Biochemist: The target is a MupG family TIM beta-alpha barrel fold protein from an unclassified Exiguobacterium: MKGLSIYLSEPITEETSEWLQRMSAVGFTSLFTSLHIPEDDSSLYVERLQALGHLARELGFELVVDIAPASLATLGKTWETAATLTDWGVTGLRLDYGISPQQIATLSNQMMVALNASTLTADELTEMKAQGLRIDHTEAWHTFYPRPETGLDRTWFDEKNAWLQAQGLRVQAFI

The starting design is a 64-residue minibinder: MDVRKMTLEEFLKEYPDYEFDDPEAEKAEEVIVIDEGDSLEVFAADDNIWIEFDEDGKFISYLL

Co-folded model of the target and the binder:
């Protein structure tokens, strides 16, 4: 899988569209953004997210958004209405904290969900499955990838990924 | 910025002085090349690749 991160602190312009087209031509298919809405700039971030979502839909990119609970509330949404973000071209949500296993399971039946691969436990996943988690709408995404410069345990990384894949989860690239 | 996919042979013919720092790209049949004018990033075309921009608008790339 090939993807790129785009910051909503930057404008979405015609130049953005041009280089996304070039990235698509070489096999990039996924966009990620982190939605941390400043208290004073919410309308600007909404406009940029909608512009990015429109562009992603036009160019055939998946758009995954990491959304903080405070940002969701600033949009006037709850976890129960978060799937309306698909109207803006958002394909999936990266979920980290401030959401229950029941809410995750419900959301996974409405849109794609990306769980934190590094922190997901067997007990949490068991509860999500008991609550009706839709596995084919659920991915596990790392927050970072083991590298020599970070000193992360490659054995742990490979074992965690094997465990996640055995659960039926697609494991995705470092974000 | 220019973004292309090409064979490793085609890449080495066009960039004969390039010094690889990624052993996976050096062994690949095809590479993805991102030429920003003042820098050149090369990846194995079949890798999982993630890229982000820094606060100056430069690519930051991650090997997976």
């Amino acid at each position: 899988m090939k993807g790129l991160s785009i910051y909503l602190s930057e404008p979405i312009t015609e130049e953005t569209s041009e280089w996304l087209q070039r990235m698509s031509a070489v096999g990039f298919t996924s966009l990620f953004t982190s939605l941390h809405i400043p208290e004073d700039d919410s309308s600007l971030y909404v406009e940029r997210l909608q512009a990015l979502g429109h562009l992603a839909r036009e160019l055939g990119f998946e758009l995954v958004v990491d959304i903080a609970p405070a940002s969701l509330a600033t949009l006037g949404k709850t976890w129960e209405t978060a799937a309306t973000l698909t109207d803006w071209g958002v394909t999936g949500l990266r979920l980290d904290y401030g959401i229950s296993p029941q809410q995750i399971a419900t959301l996974s039946n409405q849109m794609m969900v990306a769980l934190n691969a590094s922190t997901l436990t067997a007990d949490e996943l068991t509860e999500m499955k008991a609550q009706g988690l839709r596995i084919d709408h659920t991915e596990a995404w790392h927050t970072f990838y083991p590298r020599p410069e970070t000193g992360l345990d490659r054995t742990w990384f490979d074992e965690k990924n094997a465990w996640l894949q055995a659960q039926g989860l697609r494991v995705q690239a470092f974000i | 910025m220019d973004v292309r996919k090409m064979t490793l042979e085609e890449f080495l013919k066009e960039y004969p002085d390039y010094e690889f720092d990624d052993p996976e790209a050096e062994k690949a049949e095809e590479v993805i090349v991102i030429d920003e004018g003042d820098s050149l990033e090369v990846f194995a075309a079949d890798d999982n690749i993630w890229i982000e921009f820094d606060e100056d608008g430069k690519f930051i790339s991650y090997l997976l």

Where do they meet?

Structural biologist: The binder's fourth strand pairs with the target strand at G3 and S5. Nearby binder side chains reach target K2, F28 and a helix bearing W19, R22, M23 and V26, while the binder's tail lies against target R147, A173 and F174. Both the structures and each change's effect on binding are computed, not measured.

Biochemist: What do the binder mutations V3H and R4F do?

Structural biologist: They are expected to reduce affinity sharply. In the first strand, V3 rests against target R22, M23 and V26, while R4 only grazes V26. Polar histidine may suit that largely nonpolar patch poorly, but the variant cannot be placed reliably.

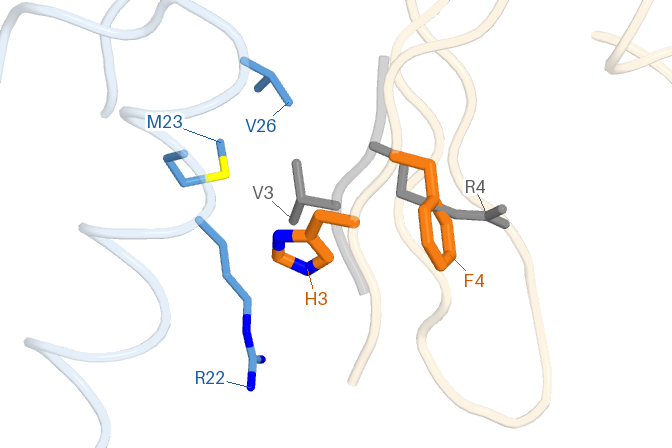
V3H and R4F near target R22, M23 and V26, with old side chains gray, new ones orange and target residues blue. In every panel, a dashed line is a polar contact in that particular model; some don't hold up in repeat predictions, and the text doesn't count them.

Biochemist: And N48V with L63F?

Structural biologist: Predicted affinity is far lower, so the starting design stays. In its loops, N48 hydrogen-bonds to the target M1 backbone and L63 brushes target Y145. Valine's side chain cannot make that bond, though no dependable structure shows which mutation matters.

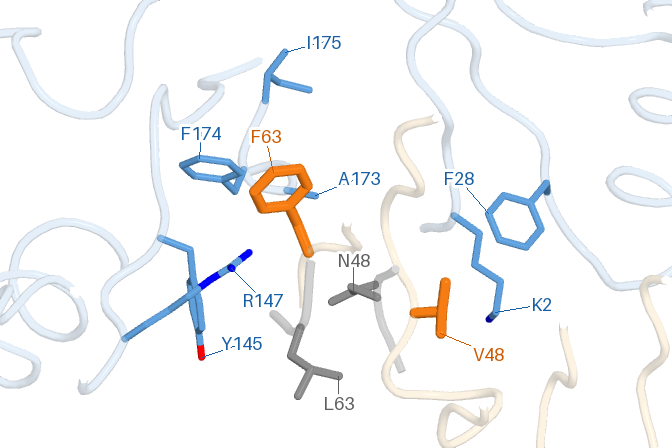
N48V and L63F near target K2, F28, Y145 and R147.

Biochemist: What about F53K and L64I?

Structural biologist: Predicted affinity increases, making this the running best. Position 53, on the fourth strand, trades contact with target W19 for a salt bridge to E10. The terminal residue exchanges target F174 for F157 and forms a backbone hydrogen bond to R154. Binder L63 adds backbone bonds to target Y145 and R154. Either the charge pair or a better-anchored tail could contribute.

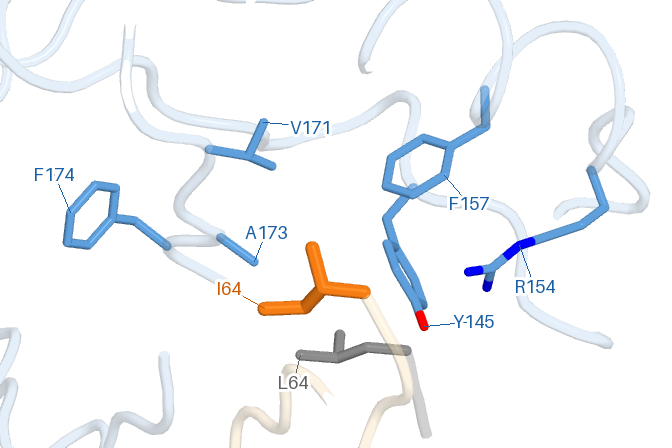
L64I near target R154, F157, A173 and F174.

Biochemist: How do A45D and D46S fare?

Structural biologist: They give a predicted gain, and both carry forward. Loop residue 45 replaces a backbone hydrogen bond to target K2 with a salt bridge, while 46 still only skims that lysine. Charge pairing is a plausible reason, though binder W50 and Y62 also pick up contacts, and a few others disappear.

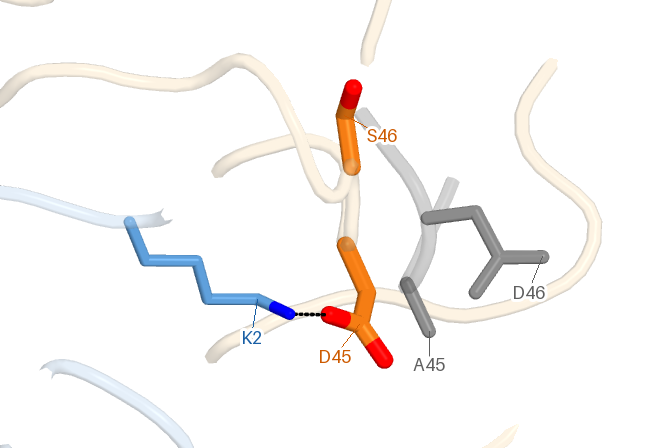
A45D and D46S beside target K2.

Biochemist: What happens with E41D and F59P?

Structural biologist: Predicted affinity decreases steeply. E41, in the third strand, has no stable target contact, and F59, in the fifth, lies against target W19. The variant has no trustworthy binding geometry, leaving the cause unclear.

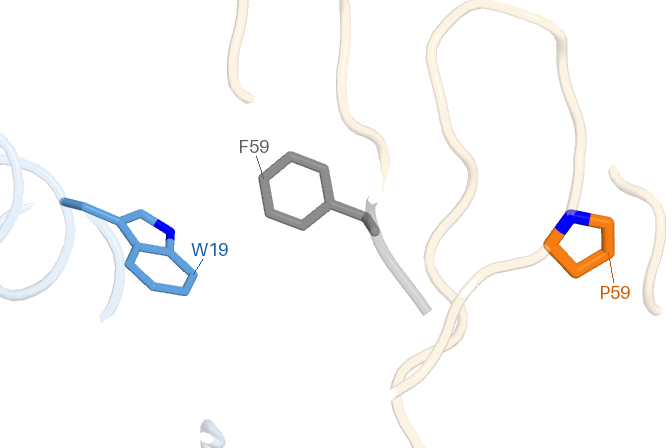
F59P beside target W19.

Biochemist: And E30R, I49L and F59P together?

Structural biologist: These are expected to enhance affinity, and all join the running best. Position 30, in the second strand, stays off the target. Loop residue L49 retains isoleucine's contacts with target K2 and F28 and its backbone bond to G3. P59 still meets target W19, so proline is tolerated in this combination. Binder I32 and I51 gain contact with target V26 and W19, respectively, suggesting a snugger fit, though no single mutation can be credited.

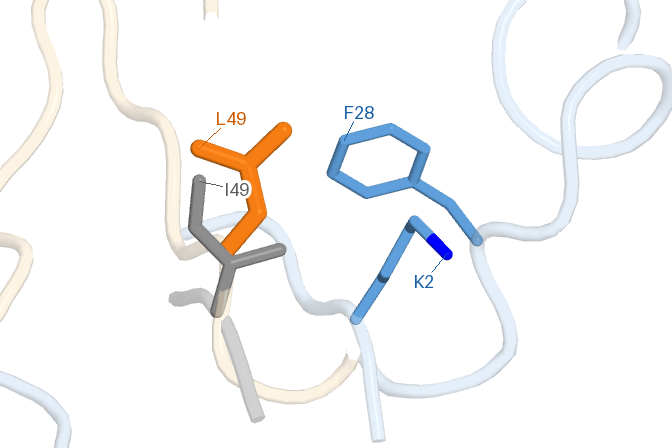
I49L beside target K2 and F28.

Biochemist: What of I32F, L49E and I51K?

Structural biologist: A large predicted loss, with no reliable placement. I32 in the second strand, L49, and I51 in the fourth strand all touch target F28. Putting charges into this hydrophobic cluster is probably costly, and phenylalanine may crowd it.

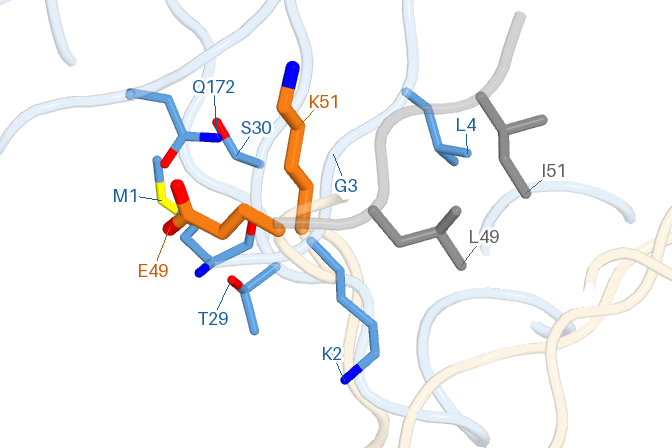
I51K and L49E near target K2, G3 and L4.

Biochemist: How about W50N with I51G?

Structural biologist: Predicted affinity is much lower. On the pairing strand, W50 spreads across target residues including F32, W141 and F174 and hydrogen-bonds to S5. Binder I51 meets target L4, W19 and F28. The variant's position is uncertain, but both mutations remove nonpolar surface, and glycine may loosen the strand.

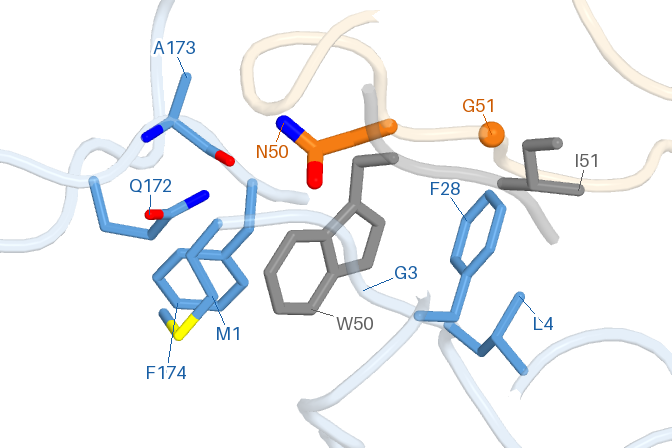
W50N and I51G near target L4, F28 and F174.

Biochemist: And I34L with S46A?

Structural biologist: Predicted affinity decreases. In the second strand, I34 touches target W19 and M23, whereas leucine makes no lasting contact. Binder I51 also loses target W19. Position 46 still grazes target K2, so poorer packing against the helix seems the likelier explanation.

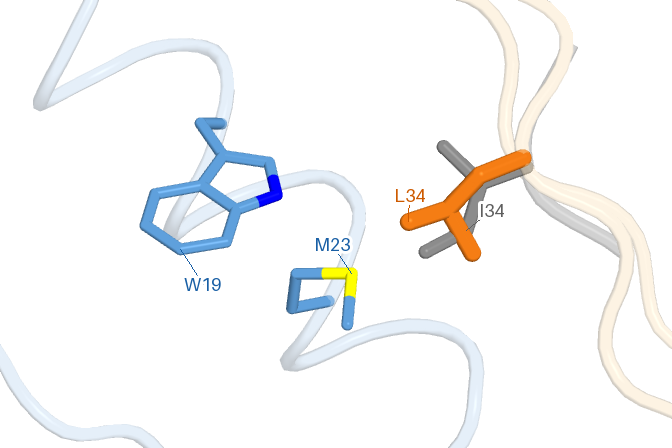
I34L near target W19 and M23.

Biochemist: What do I51F and Y62F give?

Structural biologist: A large predicted loss. F51 keeps the strand pairing and adds target M23, while F62, in the tail, keeps target R147 and I175 and adds Y145. These contacts don't explain the result.

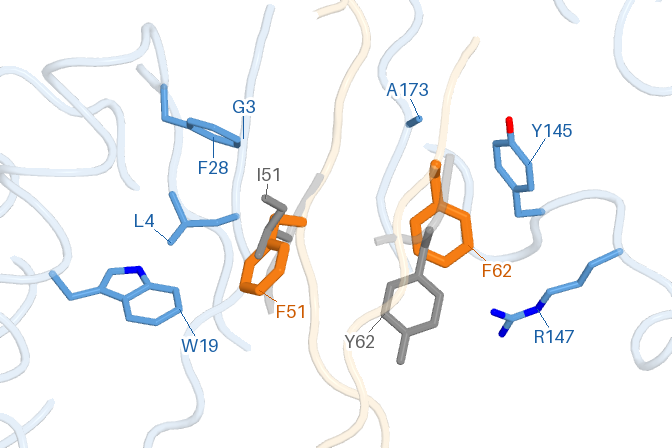
I51F and Y62F near target W19, F28, Y145 and R147.

Biochemist: What about L49N and W50Y?

Structural biologist: They are expected to reduce affinity greatly. N49 preserves backbone pairing but sets a polar amide against target F28. Y50 still hydrogen-bonds to target S5, yet loses contacts including F32 and W141. Binder I32 and I51 also lose touch with the target helix, suggesting a loosened hydrophobic cluster.

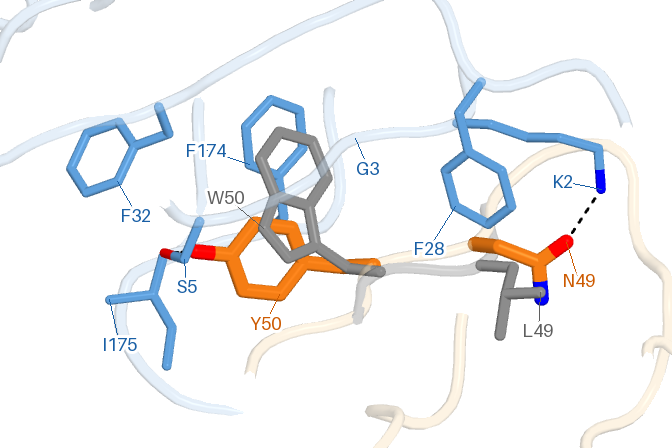
W50Y and L49N near target S5, F28, F32 and F174.

Biochemist: And K5R with L49F?

Structural biologist: Predicted affinity decreases sharply. Position 5, in the first strand, still touches target V26, but arginine brings its positive charge near target K2. F49 keeps leucine's contacts, while binder I32 loses target K2 and F28, and I51 loses target W19. Repulsion, crowding by the ring, or both could be responsible.

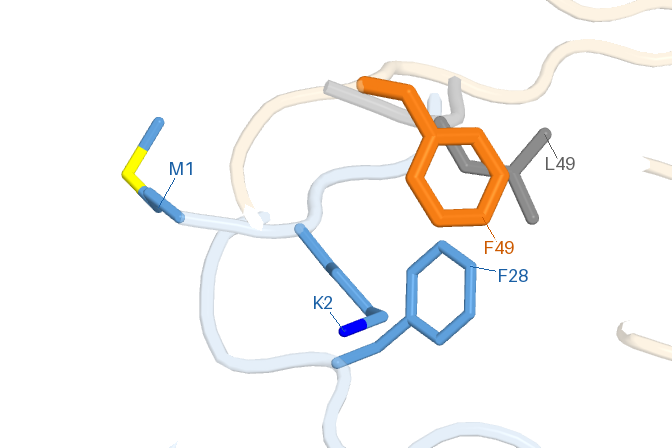
L49F near target M1, K2 and F28.

Biochemist: How does W50N fare with E52D?

Structural biologist: Predicted affinity is about unchanged, and the running best stays. N50 exchanges tryptophan's broad contacts for target A173 alone. Its strand neighbor D52 keeps the hydrogen bond to target Y7 and settles against S5 and Y7. Either aspartate compensates or tryptophan matters less than its contacts suggest, which would point toward I51G in the earlier W50N variant.

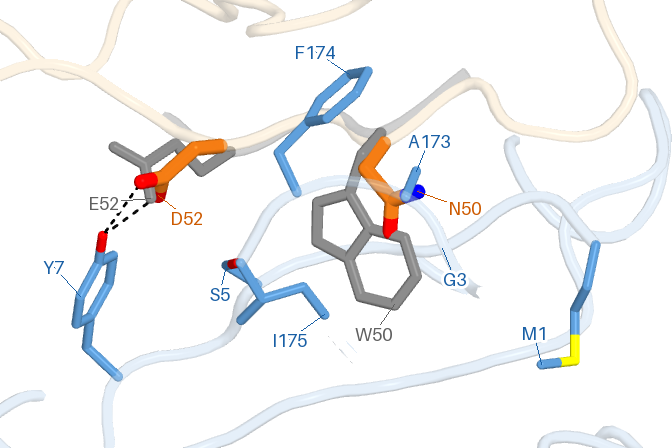
W50N and E52D near target S5, Y7 and A173.

Biochemist: What happens with N48E and E52K?

Structural biologist: Predicted affinity is far lower, and no convincing complex emerges. In the running best, N48 hardly reaches target M1, while E52 hydrogen-bonds to target Y7. Lysine cannot accept that bond, which may contribute.

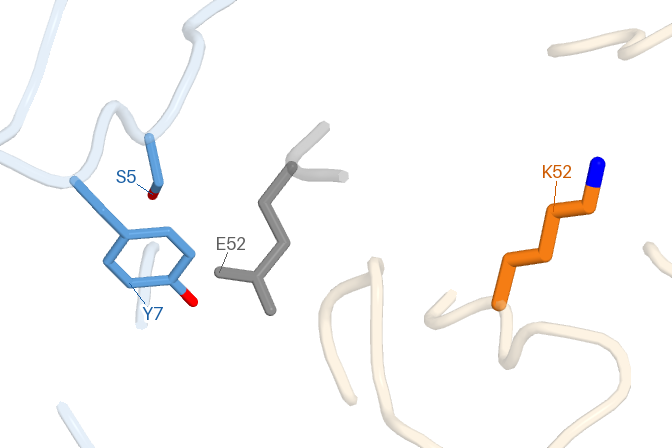
E52K near target S5 and Y7.

Biochemist: And I32H, I51E and K53R?

Structural biologist: That brings a large predicted loss, with the binding mode unresolved. Both isoleucines contact target F28, and K53 now lies against target W19 in the running best. Arginine preserves its charge, so polar replacements in the hydrophobic cluster are the stronger suspects.

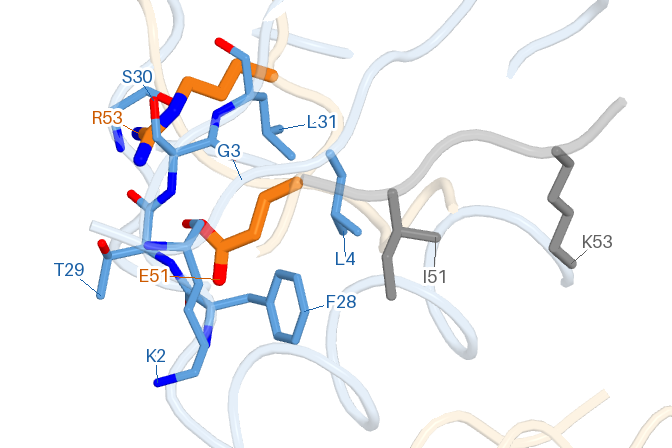
I51E and K53R near target G3, L4 and F28.

Biochemist: What about L8K with I64L?

Structural biologist: Predicted affinity holds roughly steady, and neither is kept. Position 8, in the first helix, has no persistent target contact either way. The terminal leucine retains target F157 and trades Y145 and A173 for V171 and Q172, apparently a comparable fit.

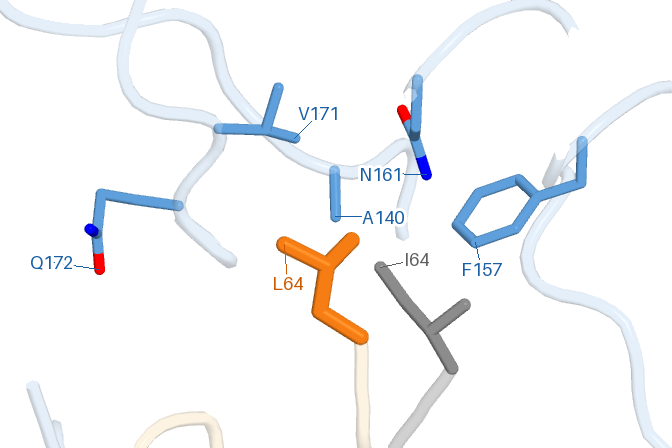
I64L near target F157, V171 and Q172.

Biochemist: Which design is best overall?

Structural biologist: The one carrying E30R, A45D, D46S, I49L, F53K, F59P and L64I, with predicted affinity far higher than at the start: MDVRKMTLEEFLKEYPDYEFDDPEAEKAERVIVIDEGDSLEVFADSDNLWIEKDEDGKPISYLI

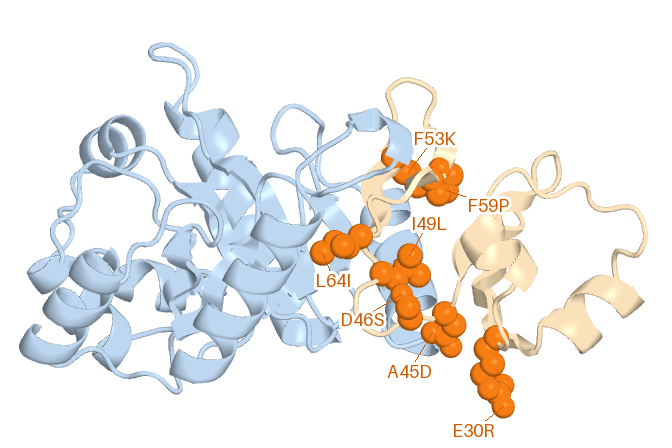
The final complex, with the target pale blue, the binder pale orange and side chains that differ from the start as orange spheres.

Biochemist: So what does this target want from a binder?

Structural biologist: The predictions favor backbone pairing from binder 49 and 51 to target G3 and S5, supported by aliphatic side chains. Binder I32, I34, L49 and I51 cover target F28 and the W19 helix, with binder V3 alongside. They also favor acidic residues at 45, facing target K2, and 52, facing target Y7, plus isoleucine or leucine at 64 against target F157. Tryptophan at 50 makes broad contacts, although asparagine does about as well when paired with D52.

Avoid polar or aromatic replacements at 32, 49 and 51, glycine at 51, leucine at 34 and lysine at 52. Each accompanies a predicted loss, though always with other mutations, so their individual costs remain inferences.